A phenylalanine on a loop of the target, a SnoaL-like domain-containing protein from Bacillota, sat among leucines at the binding site, with aspartates and a histidine nearby. An 87-residue helical minibinder lay across this surface, making most of its contacts through its first helix.

Target sequence: MLTKLPQPVDAFFHAANGPDPDAFIANFTNNAILIDGAHEYSGINAIKEWSETDVFAAKVKYEVTNTVQRNQEIVVTARVDGNFDKTGLPDPLMLDHHFIIKEGKISRLTVQISKTSN

Starting binder sequence: QSIPDMIIYYKYQLNMIRNRIDRAMKQGAEPETAEKLEEQLDEVEEVLKELLENASEEERRELKQLLRWIRELMRQLDWYIERWELQ

This is the structural model for those sequences.
Amino acid sequence: MLTKLPQPVDAFFHAANGPDPDAFIANFTNNAILIDGAHEYSGINAIKEWSETDVFAAKVKYEVTNTVQRNQEIVVTARVDGNFDKTGLPDPLMLDHHFIIKEGKISRLTVQISKTSN
Amino acid sequence: QSIPDMIIYYKYQLNMIRNRIDRAMKQGAEPETAEKLEEQLDEVEEVLKELLENASEEERRELKQLLRWIRELMRQLDWYIERWELQ
Repeated sequence: MLTKLPQPVDAFFHAANGPDPDAFIANFTNNAILIDGAHEYSGINAIKEWSETDVFAAKVKYEVTNTVQRNQEIVVTARVDGNFDKTGLPDPLMLDHHFIIKEGKISRLTVQISKTSN
Repeated sequence: QSIPDMIIYYKYQLNMIRNRIDRAMKQGAEPETAEKLEEQLDEVEEVLKELLENASEEERRELKQLLRWIRELMRQLDWYIERWELQ
């Protein structure tokens, strides 16, 4: 487990938890790509719109539990809570965040469910 | 990812899409926004239908519940778009 996250990744979670939408979006490159399930959000404007509903309006809070660096990817596992129906979801809900950093900013973020088995 | 893991993930995803729908309606969003949300639901529906092909009996039941939920959200968006024209 990494004890310190790269600056834009650490800033991402701090801004999301704040909440601080301007600080949140500042961590992405202009051409960044977010992949969240079946949906791809290309560019900072699309990612900002995603965050307004899926992070900030839903009052999502992240609790980082694990960080692994794999080659050029940083994978952060976080407990995710917020204003959404928890029926049928695991408690806690754990999501993996795969970050690719370019020029000190997030160029790609892929969100996936954390695997529950080895 | 396994089918059970994908069911969990898409339950979460549908909750987030529902929150996006609720926010759009409360803010009086234009029909184009609602149509984009319908596109998001179509994409999830397509994935869930593909998962049915290899699902166990229990997994099929859960997938069908999610598909029913998608259709309910679709009807809500259709209703919203129709009412927008009356404003």

Nothing was measured experimentally, and all structures and binding effects were computed predictions. Each step applied mutations to the best design so far, called the parent sequence.

## Step 1: binder Lys36

The binder received arginine in place of Lys36, a second-helix residue with no stable contact with the target. The variant was predicted to perform on par with the parent sequence, which was kept. The arginine only grazed the target's Glu49, probably too lightly for the opposite charges to matter.

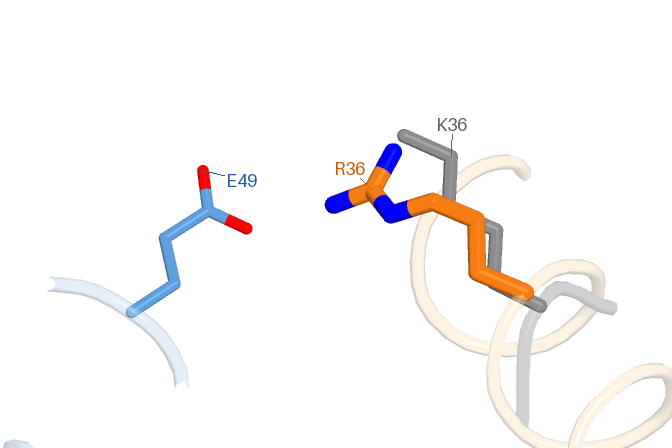
Arginine in place of binder Lys36 near target Glu49, with the old side chain gray, the new one orange and target residues blue. Each close-up shows one of several predicted models, with close polar atoms joined by dashes; the text follows the consensus of the predictions, so the two can differ.

## Step 2: binder Lys11 and Met16

The first helix took phenylalanine in place of Lys11 and tyrosine in place of Met16. The lysine had rested against the target's Gly88 and Leu89, and the methionine against its Asp54 and Phe84. Predicted affinity fell sharply, and the pair was dropped. No reliable binding arrangement emerged. A rigid ring may have fitted poorly where a flexible chain had been, but neither mutation was tested alone.

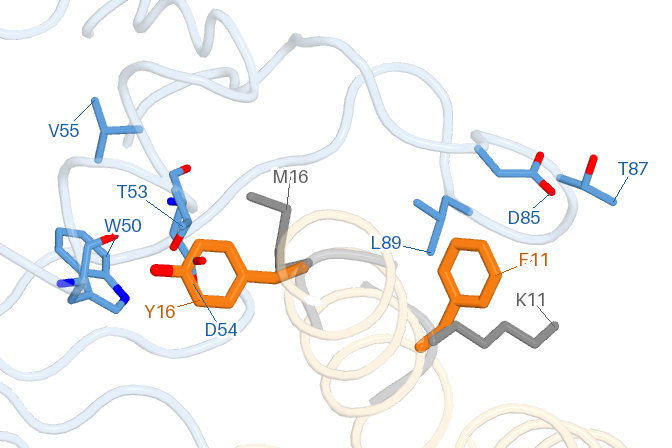
Phenylalanine in place of Lys11 and tyrosine in place of Met16, laid onto the parent's pose near target Trp50, Asp54, Asp85 and Leu89.

## Step 3: binder Gln13 and Gln40

This step put asparagine in place of Gln13, which had hydrogen-bonded to the target's Asp36, and phenylalanine in place of Gln40, which had hydrogen-bonded to its His39 and Tyr41. The combination was computed to reduce affinity and was discarded. The model could not place the variant with confidence. Asparagine has less reach than glutamine and phenylalanine has no polar group, so either could have disturbed these bonds.

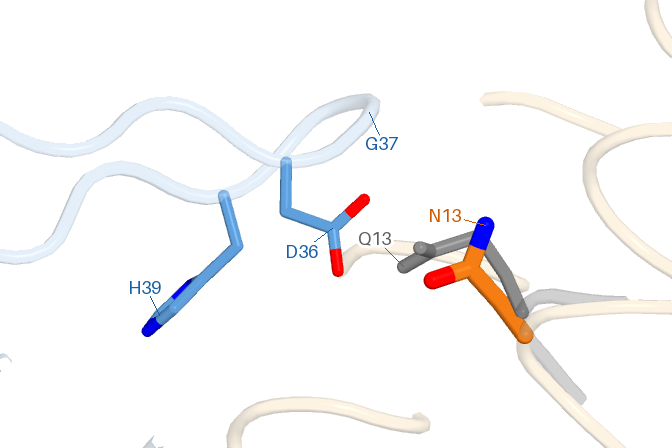
Asparagine in place of binder Gln13, with target Asp36, Gly37 and His39.

## Step 4: binder Tyr10

The first helix received tryptophan in place of Tyr10, which had only brushed the target's Gly37 and Ala38. The complex was predicted to form less readily, so the tyrosine stayed. The variant's position on the target was uncertain, and the tyrosine's light contacts did not explain the loss.

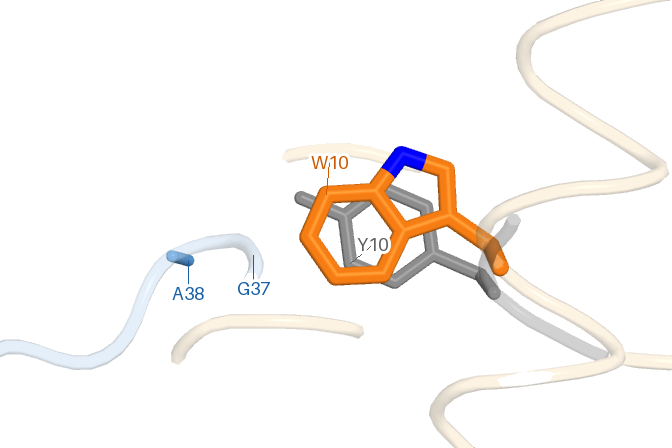
Tryptophan in place of binder Tyr10, beside target Gly37 and Ala38.

## Step 5: binder Glu43

The second helix took aspartate in place of Glu43, which had leaned on the target's His39 and hydrogen-bonded to it. The model suggested that affinity remained about where it was, and the parent sequence stood. The shorter acid still touched His39 but lost the hydrogen bond, which apparently contributed little.

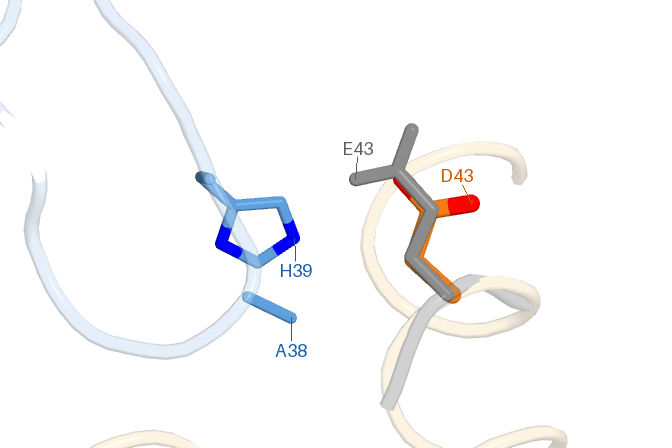
Aspartate in place of binder Glu43, with target Ala38 and His39.

## Step 6: binder Tyr12 and Glu43

The mutations were glutamate in place of Tyr12 and arginine in place of Glu43. The tyrosine had nestled against the target's Phe84, Leu93 and Leu95, while Glu43 had engaged its His39. The modelled complex formed less readily, and neither mutation was kept. No dependable pose was found. Burying a carboxylate among hydrophobic side chains is costly and was a plausible cause, although the arginine may have contributed.

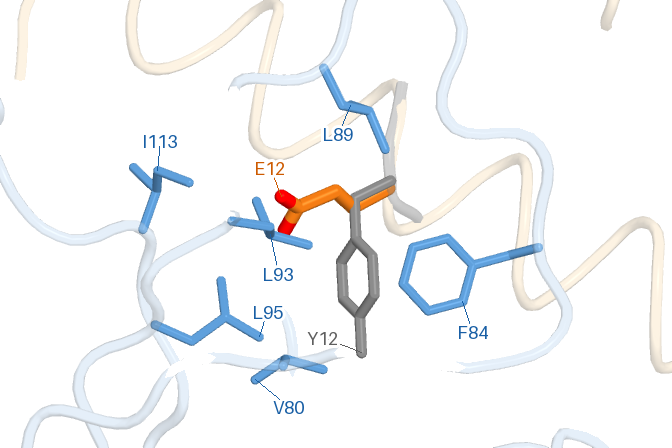
Glutamate in place of binder Tyr12, laid onto the parent's pose among target Phe84, Leu89, Leu93 and Leu95.

## Step 7: binder Asp5

Near its N-terminus, the binder received serine in place of Asp5, which had skimmed the target's Ile113, Lys115 and Thr116. The variant was predicted to perform much like the parent sequence and was not adopted. Serine retained only a faint contact with Ile113, while binder Gln13 shifted its hydrogen bonding from the target's Asp36 side chain to that residue's backbone and to His39. The charge at this peripheral position seemed dispensable.

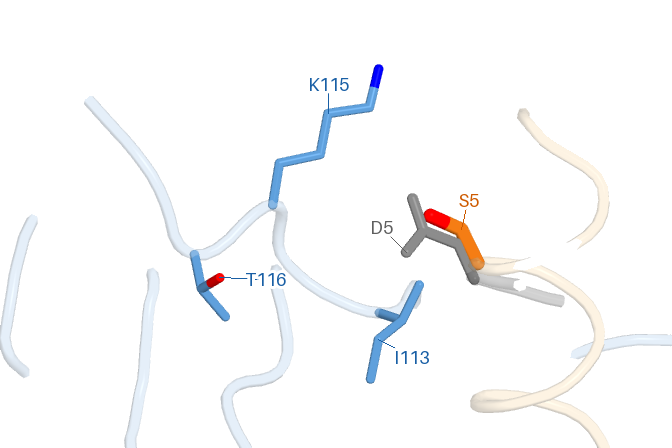
Serine in place of binder Asp5, near target Ile113, Lys115 and Thr116.

## Step 8: binder Tyr9

This step put histidine in place of Tyr9. The first-helix tyrosine had lain against the target's Gly37, Leu95, Gln112 and Ile113, hydrogen-bonding to Asp36 and to the backbones of Gly37 and Val111. Computed affinity roughly matched that of the parent sequence, which was retained. Histidine bonded to the backbones of Gly37 and Ile113 but no longer reached Leu95, and binder Gln13 picked up contacts with the target's His39. The tyrosine's particular hydrogen bonds appeared to be replaceable.

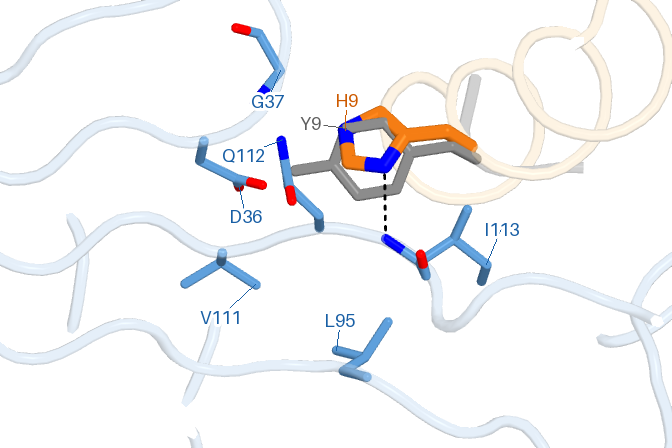
Histidine in place of binder Tyr9, with target Asp36, Gly37, Leu95, Val111, Gln112 and Ile113.

## Step 9: binder Tyr9

The binder took phenylalanine in place of Tyr9, removing the hydroxyl from the ring that sat between the target's Gly37, Leu95 and Ile113. The mutation was predicted to enhance affinity, and the variant became the parent sequence. Phenylalanine made no hydrogen bonds but kept the tyrosine's packing and added Val111, while a few binder contacts elsewhere lapsed. A polar group must shed water to enter an interface, and the hydroxyl's bonds may not have repaid that cost. The same trade could explain why histidine brought no gain.

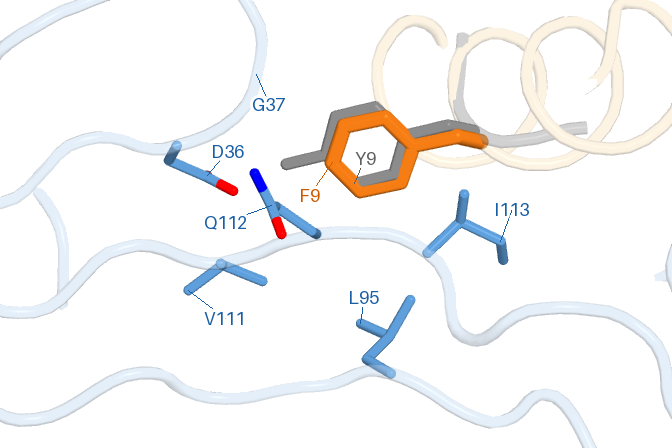
Phenylalanine in place of binder Tyr9, with target Asp36, Gly37, Leu95, Val111, Gln112 and Ile113.

## Step 10: binder Tyr12

The mutation was tryptophan in place of Tyr12, whose ring now met the target's Phe84, Leu89, Leu93 and Leu95. The complex was expected to form less readily, and the tyrosine was kept. Tryptophan held the other contacts but lost Leu89, while binder Phe9 came against the target's Asp36. The larger ring probably matched the shape of this hydrophobic patch less well.

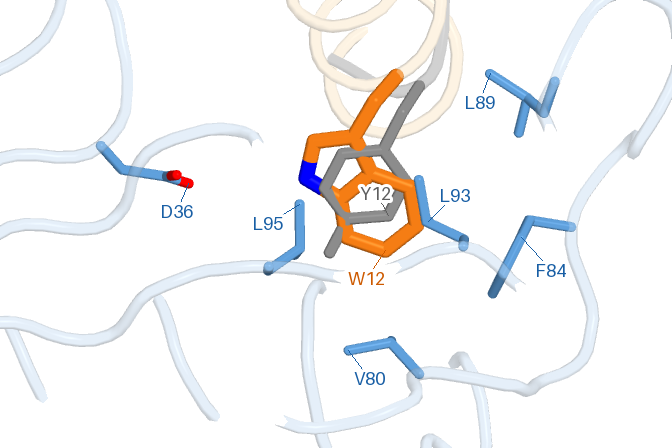
Tryptophan in place of binder Tyr12, with target Phe84, Leu89, Leu93 and Leu95.

## Step 11: binder Tyr12

This step put arginine in place of Tyr12, against the same cluster of target Phe84 and leucines. The model left affinity far lower than before, and the mutation was rejected. The variant had no trustworthy pose. Read alongside the glutamate variant, this suggested that the patch disfavored charge of either sign, though only arginine was tested alone.

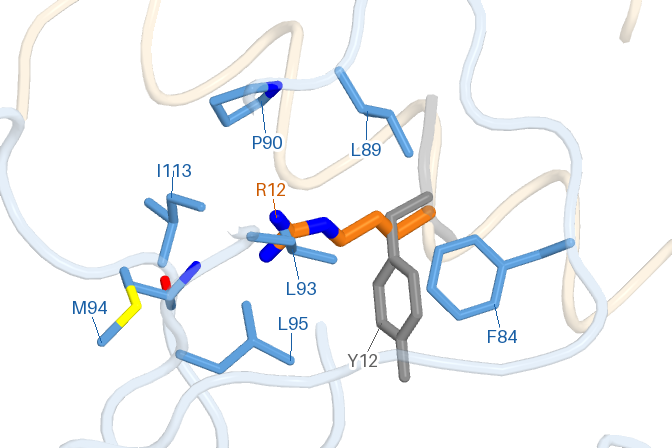
Arginine in place of binder Tyr12, laid onto the parent's pose among target Phe84, Leu89, Leu93 and Leu95.

## Step 12: binder Glu43

Aspartate in place of Glu43 was tried again, now alongside Phe9, with the glutamate still hydrogen-bonded to the target's His39. The modelled complex formed about as readily, so the parent sequence was unchanged. Aspartate rested on His39 without bonding to it, again implying that the bond mattered little.

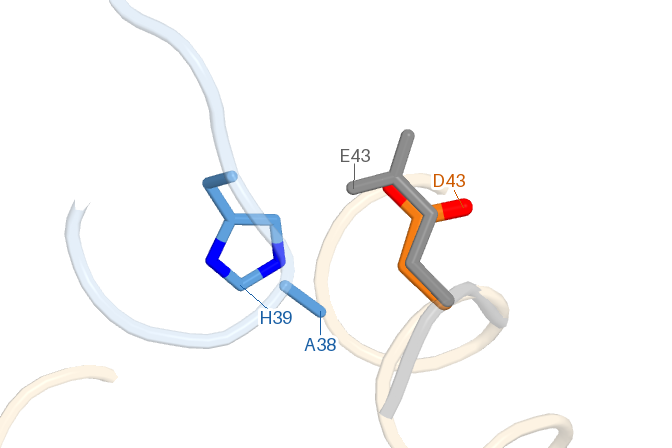
Aspartate in place of binder Glu43, beside target Ala38 and His39.

## Step 13: binder Phe9 and Tyr12

The binder received threonine in place of Phe9 and histidine in place of Tyr12. Together the old rings had covered the target from Gly37 and Ile113 across Leu95 to Phe84. The variant was predicted to perform far worse than the parent sequence and was set aside. Its placement could not be resolved. Both replacements were smaller and more polar, which probably left the hydrophobic surface poorly covered, but their effects could not be separated.

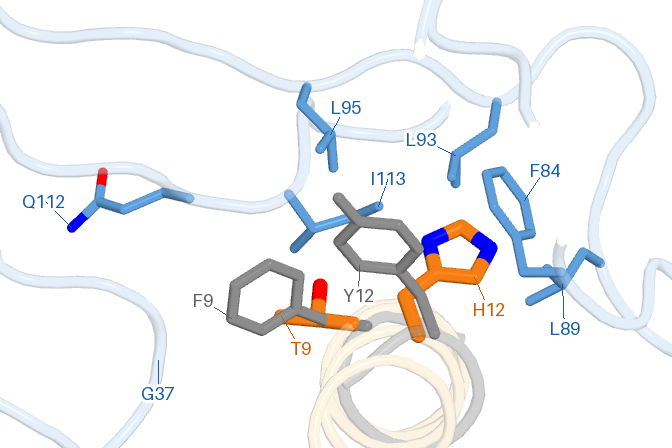
Threonine in place of Phe9 and histidine in place of Tyr12, laid onto the parent's pose near target Gly37, Phe84, Leu95 and Ile113.

## Step 14: binder Arg20

The first helix took lysine in place of Arg20. In the parent sequence, the arginine had formed salt bridges with the target's Asp36 and Asp54, hydrogen-bonded to Tyr41 and leaned on Thr53. Predicted affinity rose greatly, and the lysine was carried forward. It lay against Asp54 and kept only that salt bridge. Elsewhere, binder Ile8 regained the target's Ile113, Phe9 met Asp36, and Gln13 moved from the Asp36 side chain to its backbone. The slimmer lysine may have let the helix settle better, although the contacts did not fully account for so large a gain.

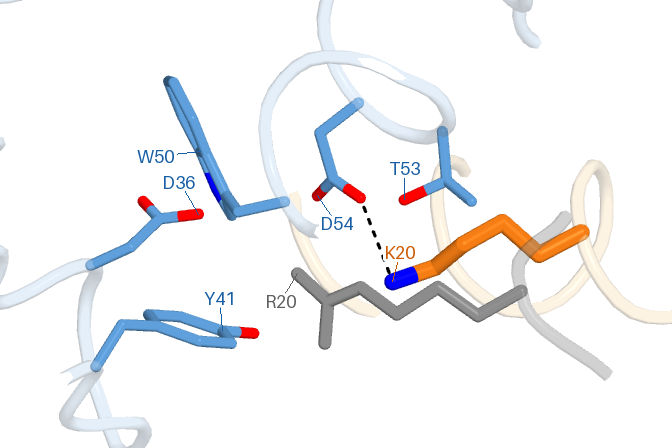
Lysine in place of binder Arg20, with target Asp36, Tyr41, Trp50, Thr53 and Asp54.

## Step 15: binder Phe9 and Ile17

The mutations were leucine in place of Phe9 and arginine in place of Ile17. The ring had contacted the target's Asp36, Gly37, Leu95 and Val111 through Ile113, whereas the isoleucine had scarcely reached its His39. The pair was computed to reduce affinity severely and was dropped. Leucine retained only Gly37 and Ile113. Arginine bonded to the target's Tyr41 and formed a salt bridge with Asp54, against which binder Lys20 no longer packed. Lost ring packing or crowding at Asp54 could each have been responsible.

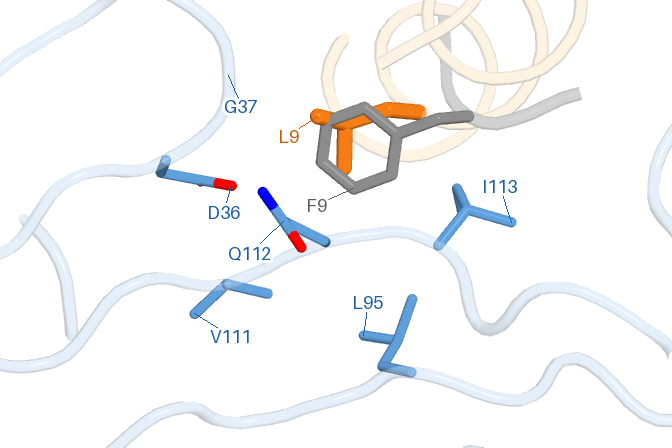
Leucine in place of binder Phe9, with target Asp36, Gly37, Leu95, Val111, Gln112 and Ile113.

## Step 16: binder Lys11 and Glu39

This step put leucine in place of Lys11, by then only grazing the target's Gly88 and Leu89, and lysine in place of Glu39, a second-helix residue with no lasting target contact. The complex was predicted to form more readily, and both mutations were kept. Leucine settled against Gly88 and Leu89, Lys39 stayed clear of the target, and binder Asn15 lost a hydrogen bond to the backbone of the target's Thr87. Better hydrophobic packing on the loop was a plausible reason, but the charge reversal could also have helped near this acidic site.

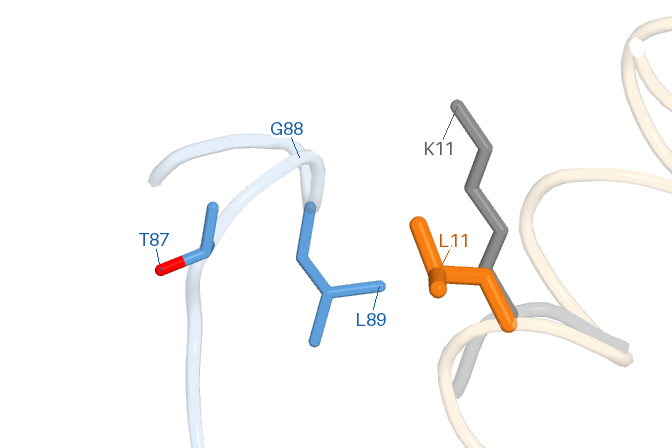
Leucine in place of binder Lys11, with target Thr87, Gly88 and Leu89.

## The resulting design

The best design carried Phe9, Leu11, Lys20 and Lys39. It was predicted to bind far better than the starting binder, with a confidently modelled interface.

Final binder sequence: QSIPDMIIFYLYQLNMIRNKIDRAMKQGAEPETAEKLEKQLDEVEEVLKELLENASEEERRELKQLLRWIRELMRQLDWYIERWELQ

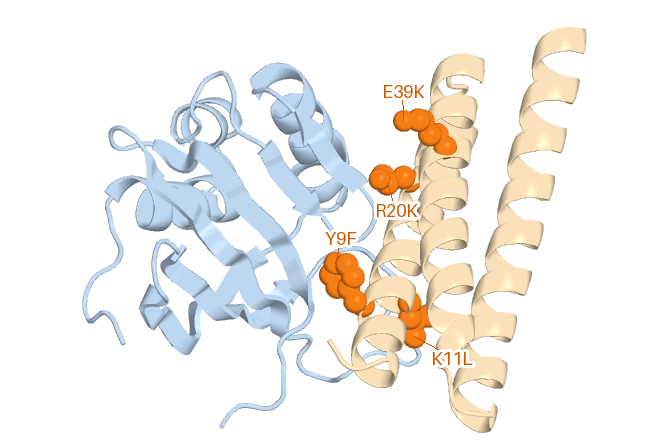
The whole final complex, with the target pale blue, the binder pale orange and the side chains that differ from the start as orange spheres.

## What the predictions favored

The predictions favored an interface carried by the first helix, with aromatic rings at binder positions 9 and 12. Phenylalanine was preferred at 9, spanning the target's Gly37, Leu95 and Val111 through Ile113, and tyrosine at 12, against Phe84, Leu89, Leu93 and Leu95. At position 20, lysine paired with the target's Asp54 was strongly preferred to arginine, despite arginine's richer bonding. Leucine at 11 appeared to suit the target's Gly88 and Leu89, though it was only tested together with Lys39.

Around this core, binder Gln13, Asn15, Asn19 and Arg23 bonded to the target's backbone, Arg18 paired with its Asp85, Met16 met its Phe84, and Gln40 engaged its His39 and Tyr41. Conservative changes at binder positions 5, 36 and 43 made little predicted difference.

The predictions argued against tryptophan at 10 or 12 and against arginine at 12. On the weaker evidence of paired mutations, they also discouraged other charged or small polar residues at 12, non-aromatic residues at 9, adding rings at both 11 and 16, replacing Gln13 and Gln40 together, and placing arginine at 17 beside Lys20.